# Reading an antibody interface with a Pseudomonas monooxygenase

The target, an antibiotic biosynthesis monooxygenase from Pseudomonas: MNTYALEKVVLIHTRECFSWTCARLMQESVAQLENAIGCMRCQLETVEPRVGHWAIHCAWNSIDAMRASLEHVFQPAFDALIAQDALLSIQVCEANSAGAAHGVR

The starting antibody Fv, with its heavy and light variable domains: VH: EVQLVESGGGLVQPGGSLRLSCAASGFTSDLDLMNWVRQAPGKGLEWVGQIIEALQRTTTHYAESVKGRFTISRDDSKNSLYLQMNSLKTEDTAVYYCARRAFDPERTFYWGQGTTVTVSS VL: DIVMTQTPLSLSVTPGQPASISCKSSQSVVSEFGSTFLNWVLQKPGQSPQRLIYEVSKRDSGVPDRFSGSGSGTDFTLKISRVEAEDVGVYYCMQTLKGLTFGQGTKLEIK

In silico complex, binder last:
């Protein structure tokens, strides 16, 4: 049975004044994903910390695992950021286009 | 340029139903916060409810006066917001505005021009 | 629910004179990150509402500097240093921390 990695990059833009708090929240989210069933890898990239640009690179072994991560890890993190008015944008991109999509938004 | 255009207002009898639409233009995002706000004749502004869309989740909140009777929904493919109003009462007579709070650094608020709902026998 | 209480509900002001509007919230409108979600909105006659002030004291683009906001905790104030004819309308304080809620409105008229 062939297992394919579903690779996505979650691009996040947060308000500059909350960068430290946002970094901690992003790191906590990645830690949860690293232990999630069906998550093959997850890595946080700080694109531009002074501007509050973040990228989380993830790979899952199934679409169900990916949807569970979006619902149970990413969604609560984004809800917290929205409640604190710290989130400016989010975008989920294909991993092959993530480098080309840098600065899209 | 950001524009919000409400439509669907009209005259309806108590107990009836009406669906309002709000067309949004100039926005593209997986993150959105939209509100319905109403103003009864000669009265102040009253919040009706909001819809927050983030990633794959849509969350709604309602004022107590409309909870259970009104439903806010969204069609992302059309950038449109809807307000389904059921079991209408004469107290629901108002101009209905949609209002968008952008997630820009200034938290810019955009208001539509409003659509009038009259609930009367 | 957060209740916003405005005083006065009506002002009649001679052109060129100052005006002051008070707003009190029933609960804190400060987020855990320290942002204060207190706004001032003006509805001119026959128009849709338009925001003037956000985050207590920050003016929106195009808002004259004769408008200033202040306050902390649950007590906030909008001041107009010199009222002009174009300032006529109804002013609302509005919180955006939990949903939206508005004060009752303050009608400003020129005498």
């Amino acid at each position: 049975m062939n297992t394919y990695a579903l690779e996505k990059v979650v691009l996040i833009h947060t308000r500059e004044c909350f960068s430290w708090t946002c970094a901690r929240l992003m790191q906590e989210s990645v830690a949860q994903l690293e232990n999630a069933i069906g998550c093959m890898r997850c890595q946080l990239e700080t694109v531009e910390p002074r501007v509050g640009h973040w990228a989380i690179h993830c790979a899952w072994n199934s679409i169900d695992a990916m949807r569970a991560s979006l619902e149970h890890v990413f969604q609560p993190a984004f809800d917290a950021l929205i409640a604190q008015d710290a989130l400016l944008s989010i975008q989920v991109c294909e991993a092959n286009s993530a480098g080309a999509a840098h600065g899209v938004r | 340029e950001v524009q919000l255009v409400e439509s669907g207002g009209g005259l309806v009898q108590p107990g009836g139903s009406l669906r309002l639409s709000c067309a949004a233009s100039g926005f593209t995002s997986d993150l959105d916060l939209m509100n319905w706000v109403r103003q009864a004749p000669g009265k102040g502004l009253e919040w009706v409810g909001q819809i927050i869309e983030a990633l794959q989740r849509t969350t709604t909140h309602y004022a107590e006066s409309v909870k259970g009777r009104f439903t806010i929904s969204r069609d992302d493919s059309k950038n449109s917001l809807y307000l389904q109003m059921n079991s209408l009462k004469t107290e629901d007579t108002a101009v209905y505005y949609c209002a968008r709070r952008a997630f820009d650094p200034e938290r810019t608020f955009y208001w539509g021009q409003g659509t009038t709902v009259t609930v009367s026998s | 629910d957060i209740v916003m209480t405005q005083t006065p509900l009506s002002l009649s002001v001679t052109p060129g004179q100052p005006a002051s509007i008070s707003c009190k919230s029933s609960q804190s409108v400060v987020s855990e990150f320290g942002s204060t979600f207190l706004n001032w909105v003006l509805q001119k006659p026959g128009q849709s509402p338009q925001r003037l002030i956000y985050e207590v004291s920050k003016r929106d683009s195009g808002v004259p500097d004769r408008f200033s906001g202040s306050g902390s905790g649950t007590d906030f104030t909008l001041k107009i240093s010199r009222v002009e004819a174009e300032d006529v309308g109804v002013y609302y304080c509005m919180q955006t921390l939990k949903g939206l809620t508005f004060g009752q409105g303050t009608k400003l008229e020129i005498k």

The site spans target helices carrying Thr21, Leu70, Gln75, Phe78, Asp79, Ile82 and Gln84, a strand running from Leu88 to Val92, and loops that include Arg15, Phe18 and Asp85. The antibody meets it with its complementarity-determining regions, or CDRs. Numbering is sequential along each chain and follows no antibody scheme. All structures and binding outcomes here come from computation, not measurement.

## The target aspartates and nearby nonpolar patches

Heavy-chain Arg57 lies against target Gln75 and forms a salt bridge with Asp79. Is binding preserved in the R57E mutant? No, it is predicted to be reduced. The mutant cannot be placed reliably, but a negative side chain would plausibly repel Asp79.

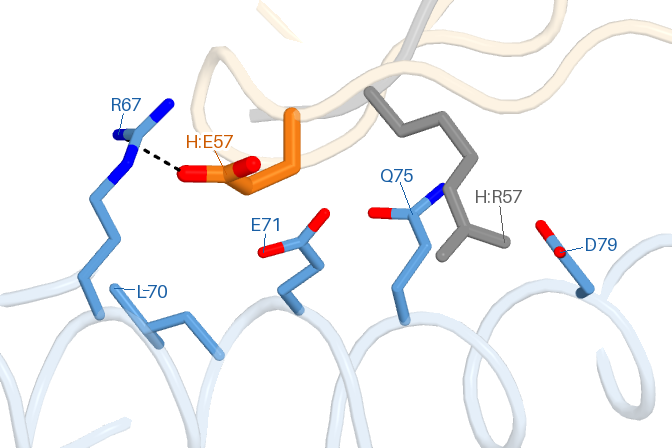
Heavy-chain R57E, with the old side chain gray, the new one orange, and target residues including Gln75 and Asp79 blue. Each close-up shows one of several predicted models, with close polar atoms joined by dashes; the text goes by what most predictions agree on, which may be fewer bonds.

Light-chain Phe33 touches target Phe18, Thr21, Gln84 and Ala86, while light-chain Phe37 rests on target Asp85. Are F33H and F37Y together likely to make the binder stickier? No, likely less sticky, by prediction. The new contacts are uncertain. Histidine may be too polar for its patch, though either swap could be responsible.

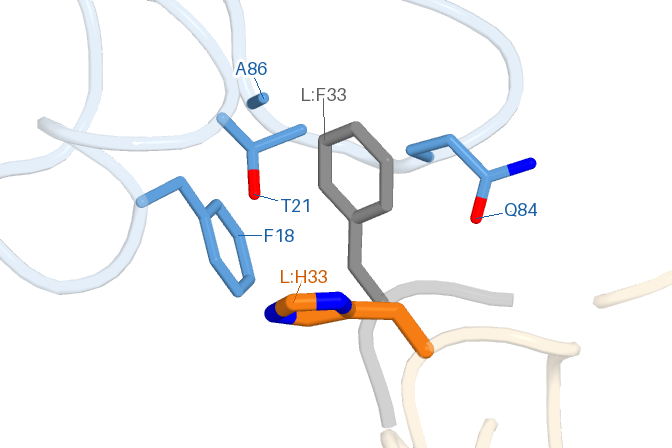
Light-chain F33H, overlaid on the earlier pose, with target Phe18, Thr21, Gln84 and Ala86.

Heavy-chain Leu55 sits against target Phe78 and Ile90, and light-chain Ser35 grazes target Phe18. Does pairing L55S with S35W strengthen, weaken or preserve binding? It weakens it, by this estimate. No dependable structure emerges, but serine probably gives up hydrophobic contact, and tryptophan may crowd its loop.

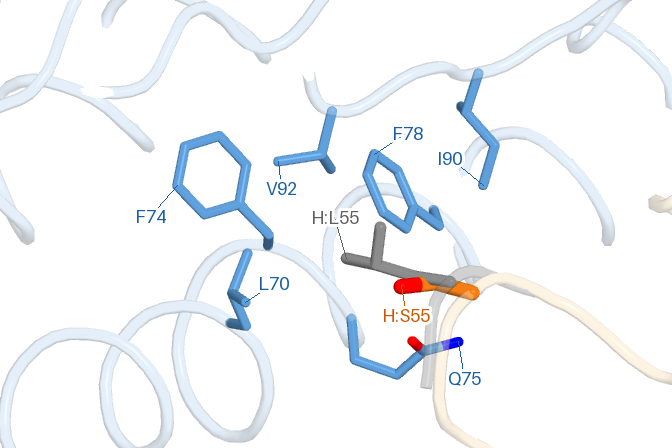
Heavy-chain L55S among target Leu70, Phe78, Ile90 and Val92.

Heavy-chain Arg101 forms a salt bridge with target Asp85. Is R101Y a gain, a loss or neutral for binding? A predicted loss, so the start remains the best design so far. The tyrosine's position is unclear, but it is uncharged, which suggests that the ion pair matters.

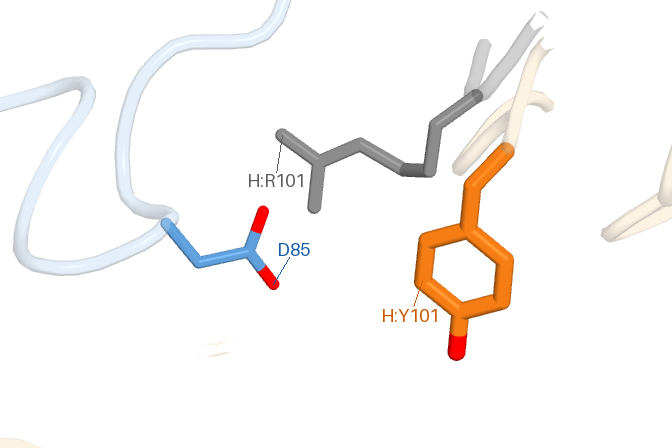
Heavy-chain R101Y, overlaid on the earlier pose, beside target Asp85.

## From target Ile82 into the strand

Light-chain Ser31 touches and hydrogen-bonds to target Gln84, light-chain Phe37 meets target Asp85, and heavy-chain Thr59 has no lasting contact. Is binding preserved with light-chain S31T and F37L plus heavy-chain T59S? Preserved and improved, in the prediction, and all three swaps carry forward.

Light-chain Thr31 still touches target Gln84, without the hydrogen bond, and light-chain Leu37 keeps the Asp85 contact. Heavy-chain Ser59 stays unengaged, while heavy-chain Leu31 now reaches target Ser89. These contacts do not clearly explain the gain, and no single swap can take the credit.

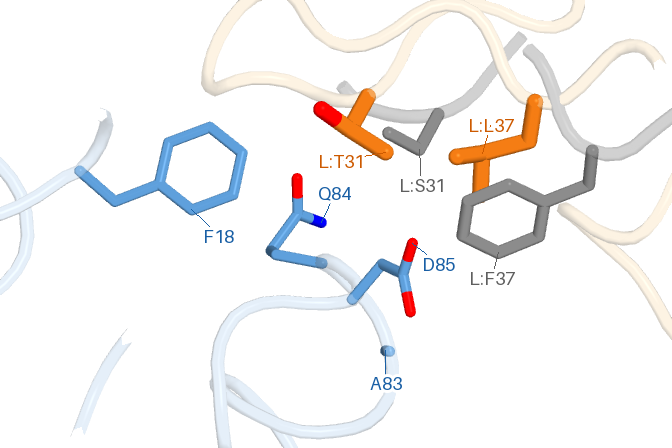
Light-chain S31T and F37L with target Phe18, Gln84 and Asp85.

In this new best design, heavy-chain Arg57 leans on target Gln75, and heavy-chain Phe103 on target Ile82 and Leu88. Are R57D and F103Y likely to make the binder stickier? No, it is predicted to be far less sticky. With the geometry unsettled, one suspect is a negative charge near target Asp79, and another is a hydroxyl among nonpolar neighbors.

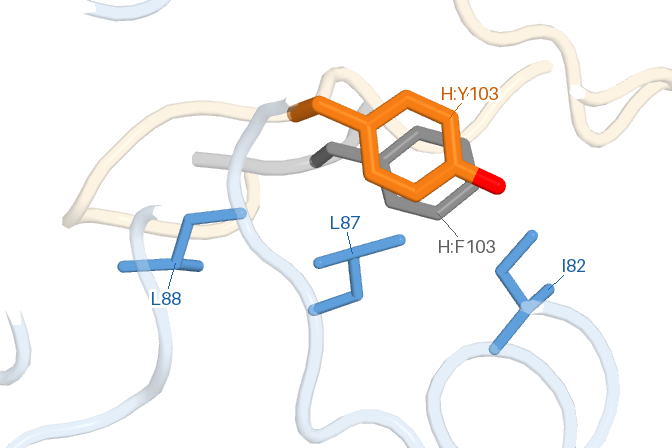
Heavy-chain F103Y with target Ile82, Leu87 and Leu88.

Heavy-chain Asp104 only brushes target Leu88. Would you expect D104A to strengthen, weaken or preserve binding? It weakens it, by this estimate. The mutant has no trustworthy placement, and so faint a contact does not explain the loss. The aspartate may help shape CDR-H3.

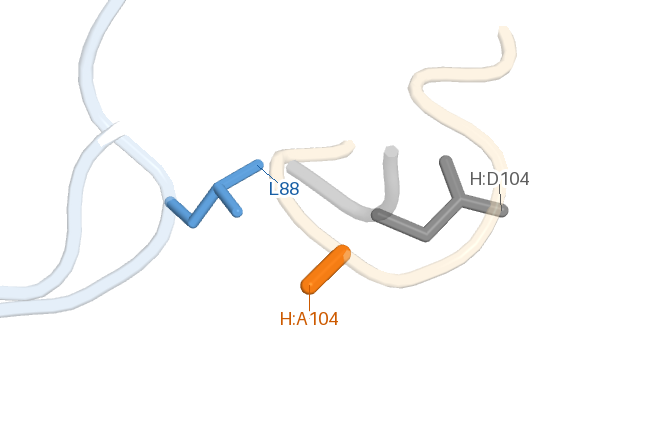
Heavy-chain D104A beside target Leu88.

Heavy-chain Leu31 contacts target Leu87 and Ser89. Suppose L31V joins heavy-chain R57H and D104F, at the positions facing target Gln75 and Leu88. Is that a gain, a loss or neutral? A large predicted loss. The arrangement is unresolved, so shorter reach at 31, lost charge at 57 and added bulk at 104 all remain possible causes.

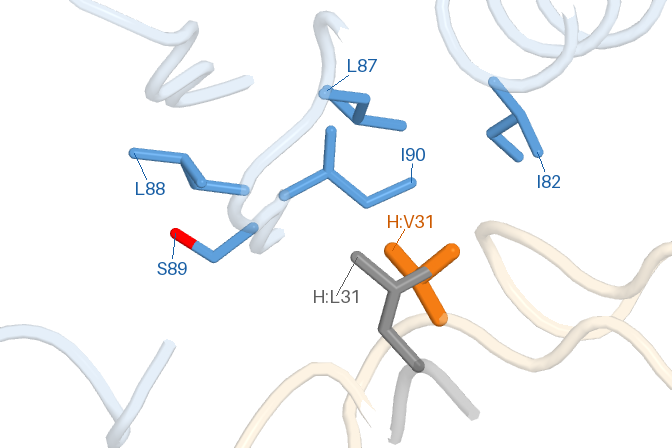
Heavy-chain L31V with target Ile82, Leu87, Ser89 and Ile90.

## Around target Arg15

Heavy-chain Arg107 forms a salt bridge with target Asp85 while lying against the like-charged Arg15. Light-chain Thr31 touches target Gln84. Is binding preserved with R107H and T31Y? No, predicted binding falls sharply. New contacts cannot be assigned. Mostly neutral histidine might ease the repulsion but forfeit the bridge, and tyrosine may be too large for its spot.

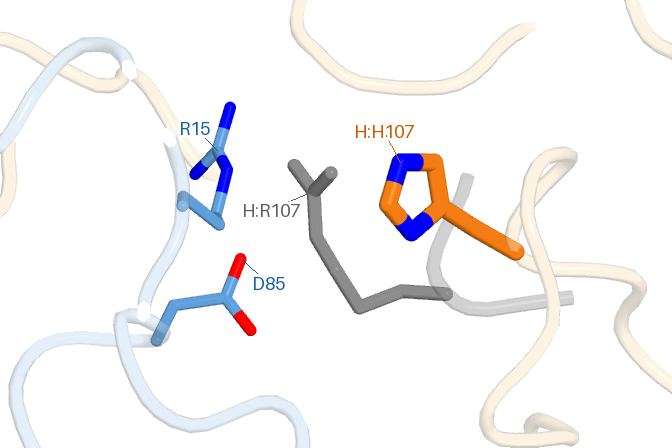
Heavy-chain R107H, overlaid on the earlier pose, with target Arg15 and Asp85.

Heavy-chain R107K keeps the positive charge beside target Asp85, while light-chain S35N replaces a serine that now hydrogen-bonds to target Arg15. Is this pair likely to make the binder stickier? No, it is expected to be much less sticky. No firm pose results. Lysine may not reproduce arginine's broad, flat bonding group, or asparagine may not fit where serine does.

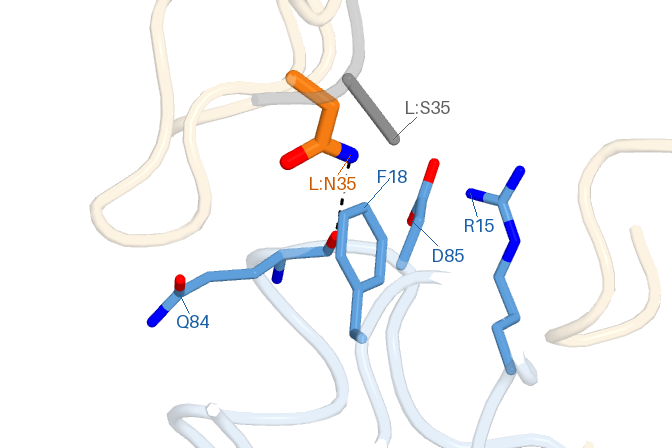
Light-chain S35N with target Arg15, Phe18, Gln84 and Asp85.

Heavy-chain Pro105 skims target Arg15 and Leu88. Light-chain Glu55 pairs with target Arg15 but sits near the like-charged Asp85. Do P105F and E55Q strengthen, weaken or preserve binding? They roughly preserve it, by this estimate, and are not carried forward. Heavy-chain Phe105 rests on target Leu88 and makes a backbone hydrogen bond to Arg15, while light-chain Gln55 loses steady contact. Gains and losses may cancel.

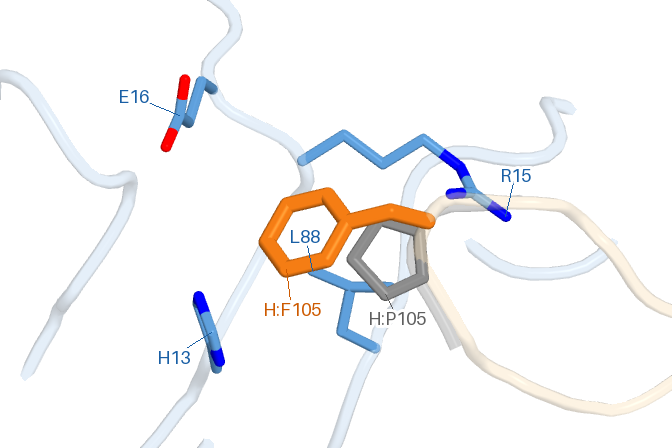
Heavy-chain P105F with target His13, Arg15, Glu16 and Leu88.

## The Phe78 and Phe18 patches

Heavy-chain Leu55 meets target Phe78 and Ile90, and light-chain Phe33 nestles among target Phe18, Thr21, Cys22, Gln84 and Ala86. Is L55Y with F33Y a gain, a loss or neutral? A predicted gain, making this the best design so far.

Heavy-chain Tyr55 spans target Leu70, Phe78 and Val92, plausibly covering more hydrophobic surface. Light-chain Tyr33 touches target Cys17, Phe18, Gln84 and Ala86 and hydrogen-bonds to the backbone of Gln84 and Asp85. This mutant alone cannot separate the two effects.

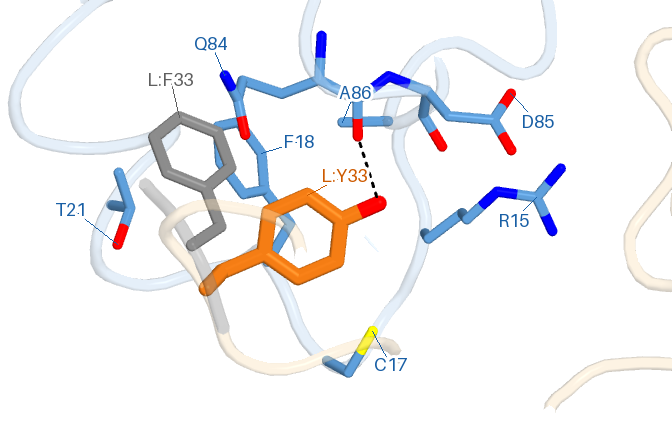
Light-chain F33Y with target Cys17, Phe18, Gln84, Asp85 and Ala86.

Light-chain Y33F removes the hydroxyl from the tyrosine bonded to that target backbone. Is binding preserved? Preserved and improved, by prediction, and this becomes the best design so far.

Light-chain Phe33 regains target Thr21 and bonds to Gln84 through its own backbone. Target Arg15 also changes partners, leaving the backbone of heavy-chain Asp104 and Pro105 and the like charge of heavy-chain Arg101 for light-chain Ser35 and Glu55. Glu55 again lies near target Asp85. The plain ring may permit a better overall fit. Since heavy-chain L55Y is now all that remains of the previous pair, it earns the credit for that gain.

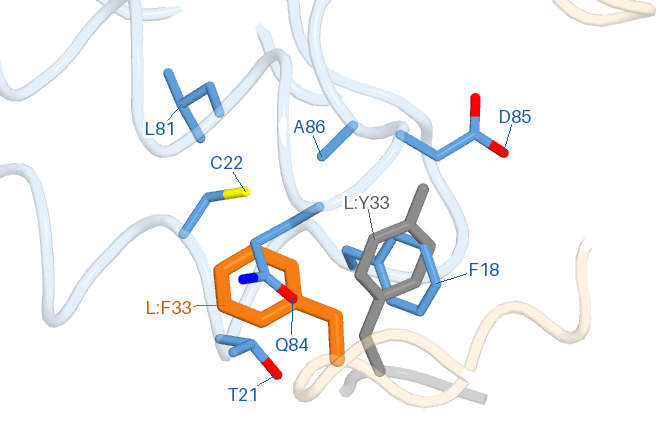
Light-chain Y33F with target Phe18, Thr21, Gln84 and Ala86.

Heavy-chain Tyr55 now covers target Leu70, Gln75, Phe78 and Val92, while light-chain Ser35 and Leu37 meet target Arg15 and Asp85, respectively. What is your estimate for heavy-chain Y55R with light-chain S35G and L37D? Computed binding weakens greatly. The complex is too uncertain to read, but the swaps would put charge on a nonpolar patch, remove a hydrogen bond and set two aspartates side by side.

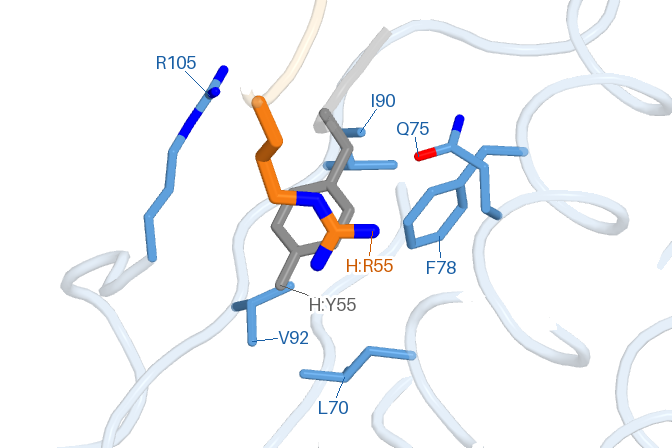
Heavy-chain Y55R, overlaid on the earlier pose, with target Leu70, Phe78, Val92 and Arg105.

Light-chain Phe33 lies against target Phe18, Thr21, Gln84 and Ala86, and light-chain Ser35 bonds to target Arg15. Is F33L with S35V a gain, a loss or neutral? A predicted loss. The leucine keeps target Thr21 and Gln84 but loses Phe18, Ala86 and the backbone hydrogen bond, and the valine scarcely reaches Arg15. Added contact between light-chain Glu32 and target Gln84 apparently fails to compensate.

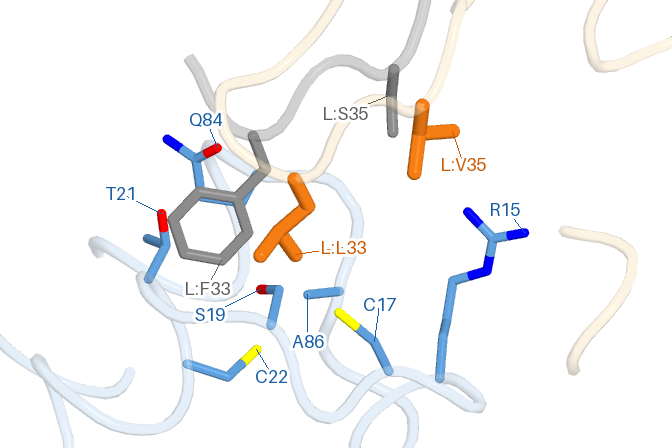
Light-chain F33L and S35V with target Arg15, Thr21, Gln84 and Ala86.

## The salt bridges and CDR-H2

Heavy-chain R101Q replaces a salt-bridge partner of target Asp85, and light-chain S35G removes the hydroxyl bonded to target Arg15. Is binding preserved? No, it is predicted to be greatly reduced. There is no reliable structure to inspect, but the result fits a need for charge at heavy-chain 101, and glycine may add its own cost by loosening CDR-L1.

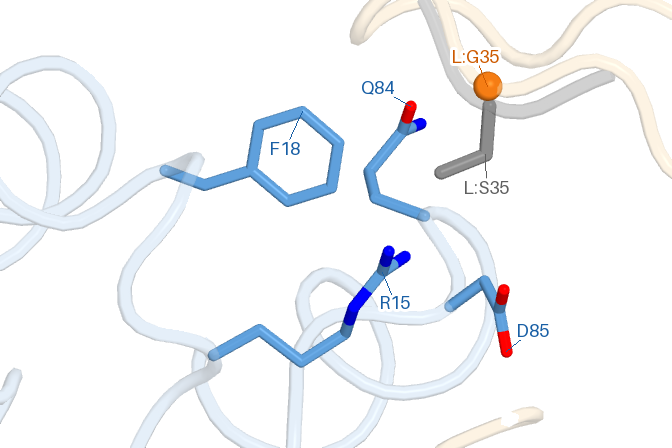
Light-chain S35G, overlaid on the earlier pose, with target Arg15, Phe18, Gln84 and Asp85.

In the best design so far, heavy-chain Arg57 engages target Gln75 and bridges to Asp79, while light-chain Glu55 bridges to target Arg15. Are R57K and E55Y likely to make the binder stickier? No, far less sticky, by prediction. The binding mode is unclear. Lysine may lack arginine's reach, or tyrosine may crowd a position where glutamine seemed tolerable.

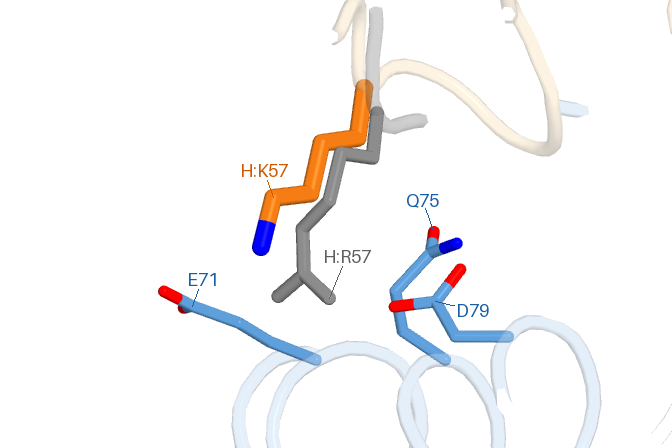
Heavy-chain R57K, overlaid on the earlier pose, with target Glu71, Gln75 and Asp79.

Heavy-chain Y55V puts a branched hydrophobic side chain in place of the ring lying across target Leu70, Gln75, Phe78 and Val92. Does it strengthen, weaken or preserve binding? It weakens it greatly, by this estimate. Valine touches only target Phe78 and Ile90. Heavy-chain Gln56 picks up target Leu70, but heavy-chain Arg57 loses its backbone hydrogen bond to target Gln75. This patch seems to reward size as well as hydrophobicity.

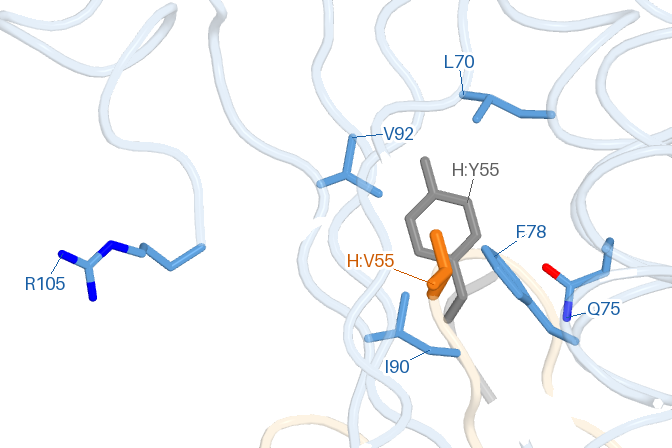
Heavy-chain Y55V with target Leu70, Gln75, Phe78, Ile90 and Val92.

## The interface as a whole

The best design overall carries heavy-chain L55Y and T59S with light-chain S31T and F37L. It is predicted to bind far better than the start, and its interface is modelled with confidence.

Its sequence: VH: EVQLVESGGGLVQPGGSLRLSCAASGFTSDLDLMNWVRQAPGKGLEWVGQIIEAYQRTSTHYAESVKGRFTISRDDSKNSLYLQMNSLKTEDTAVYYCARRAFDPERTFYWGQGTTVTVSS VL: DIVMTQTPLSLSVTPGQPASISCKSSQSVVTEFGSTLLNWVLQKPGQSPQRLIYEVSKRDSGVPDRFSGSGSGTDFTLKISRVEAEDVGVYYCMQTLKGLTFGQGTKLEIK

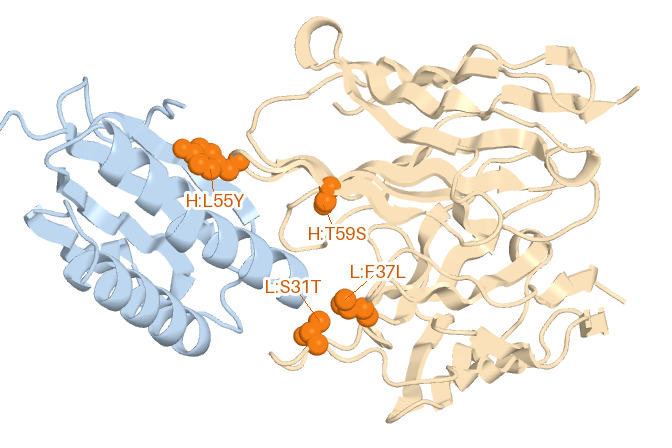
The final complex, with the target pale blue, the binder pale orange, and side chains that differ from the start as orange spheres.

The predictions favor an aromatic ring on each of two patches: heavy-chain Tyr55 across target Leu70, Phe78 and Val92, and light-chain Phe33 against target Phe18, Thr21 and Ala86. Leucine and valine do less well at the first, and tyrosine at the second, despite its hydrogen bonds. Nonpolar heavy-chain Leu31 and Phe103 cover the region around the target strand.

They also favor arginine at heavy-chain 57, facing target Asp79, and at 101 and 107, facing target Asp85. On the light chain, small polar Ser35 and acidic Glu55 meet target Arg15, while Thr31 and Leu37 lie against target Gln84 and Asp85. The evidence for these four light-chain positions, and for heavy-chain 31, 103 and 107, comes only from combined swaps.

By these predictions, it is best to avoid an acid at heavy-chain 57, a neutral residue at heavy-chain 101 and a small side chain at heavy-chain 55. Replacing light-chain Ser35, trading the interface arginines for lysine and changing heavy-chain Asp104 all call for caution too.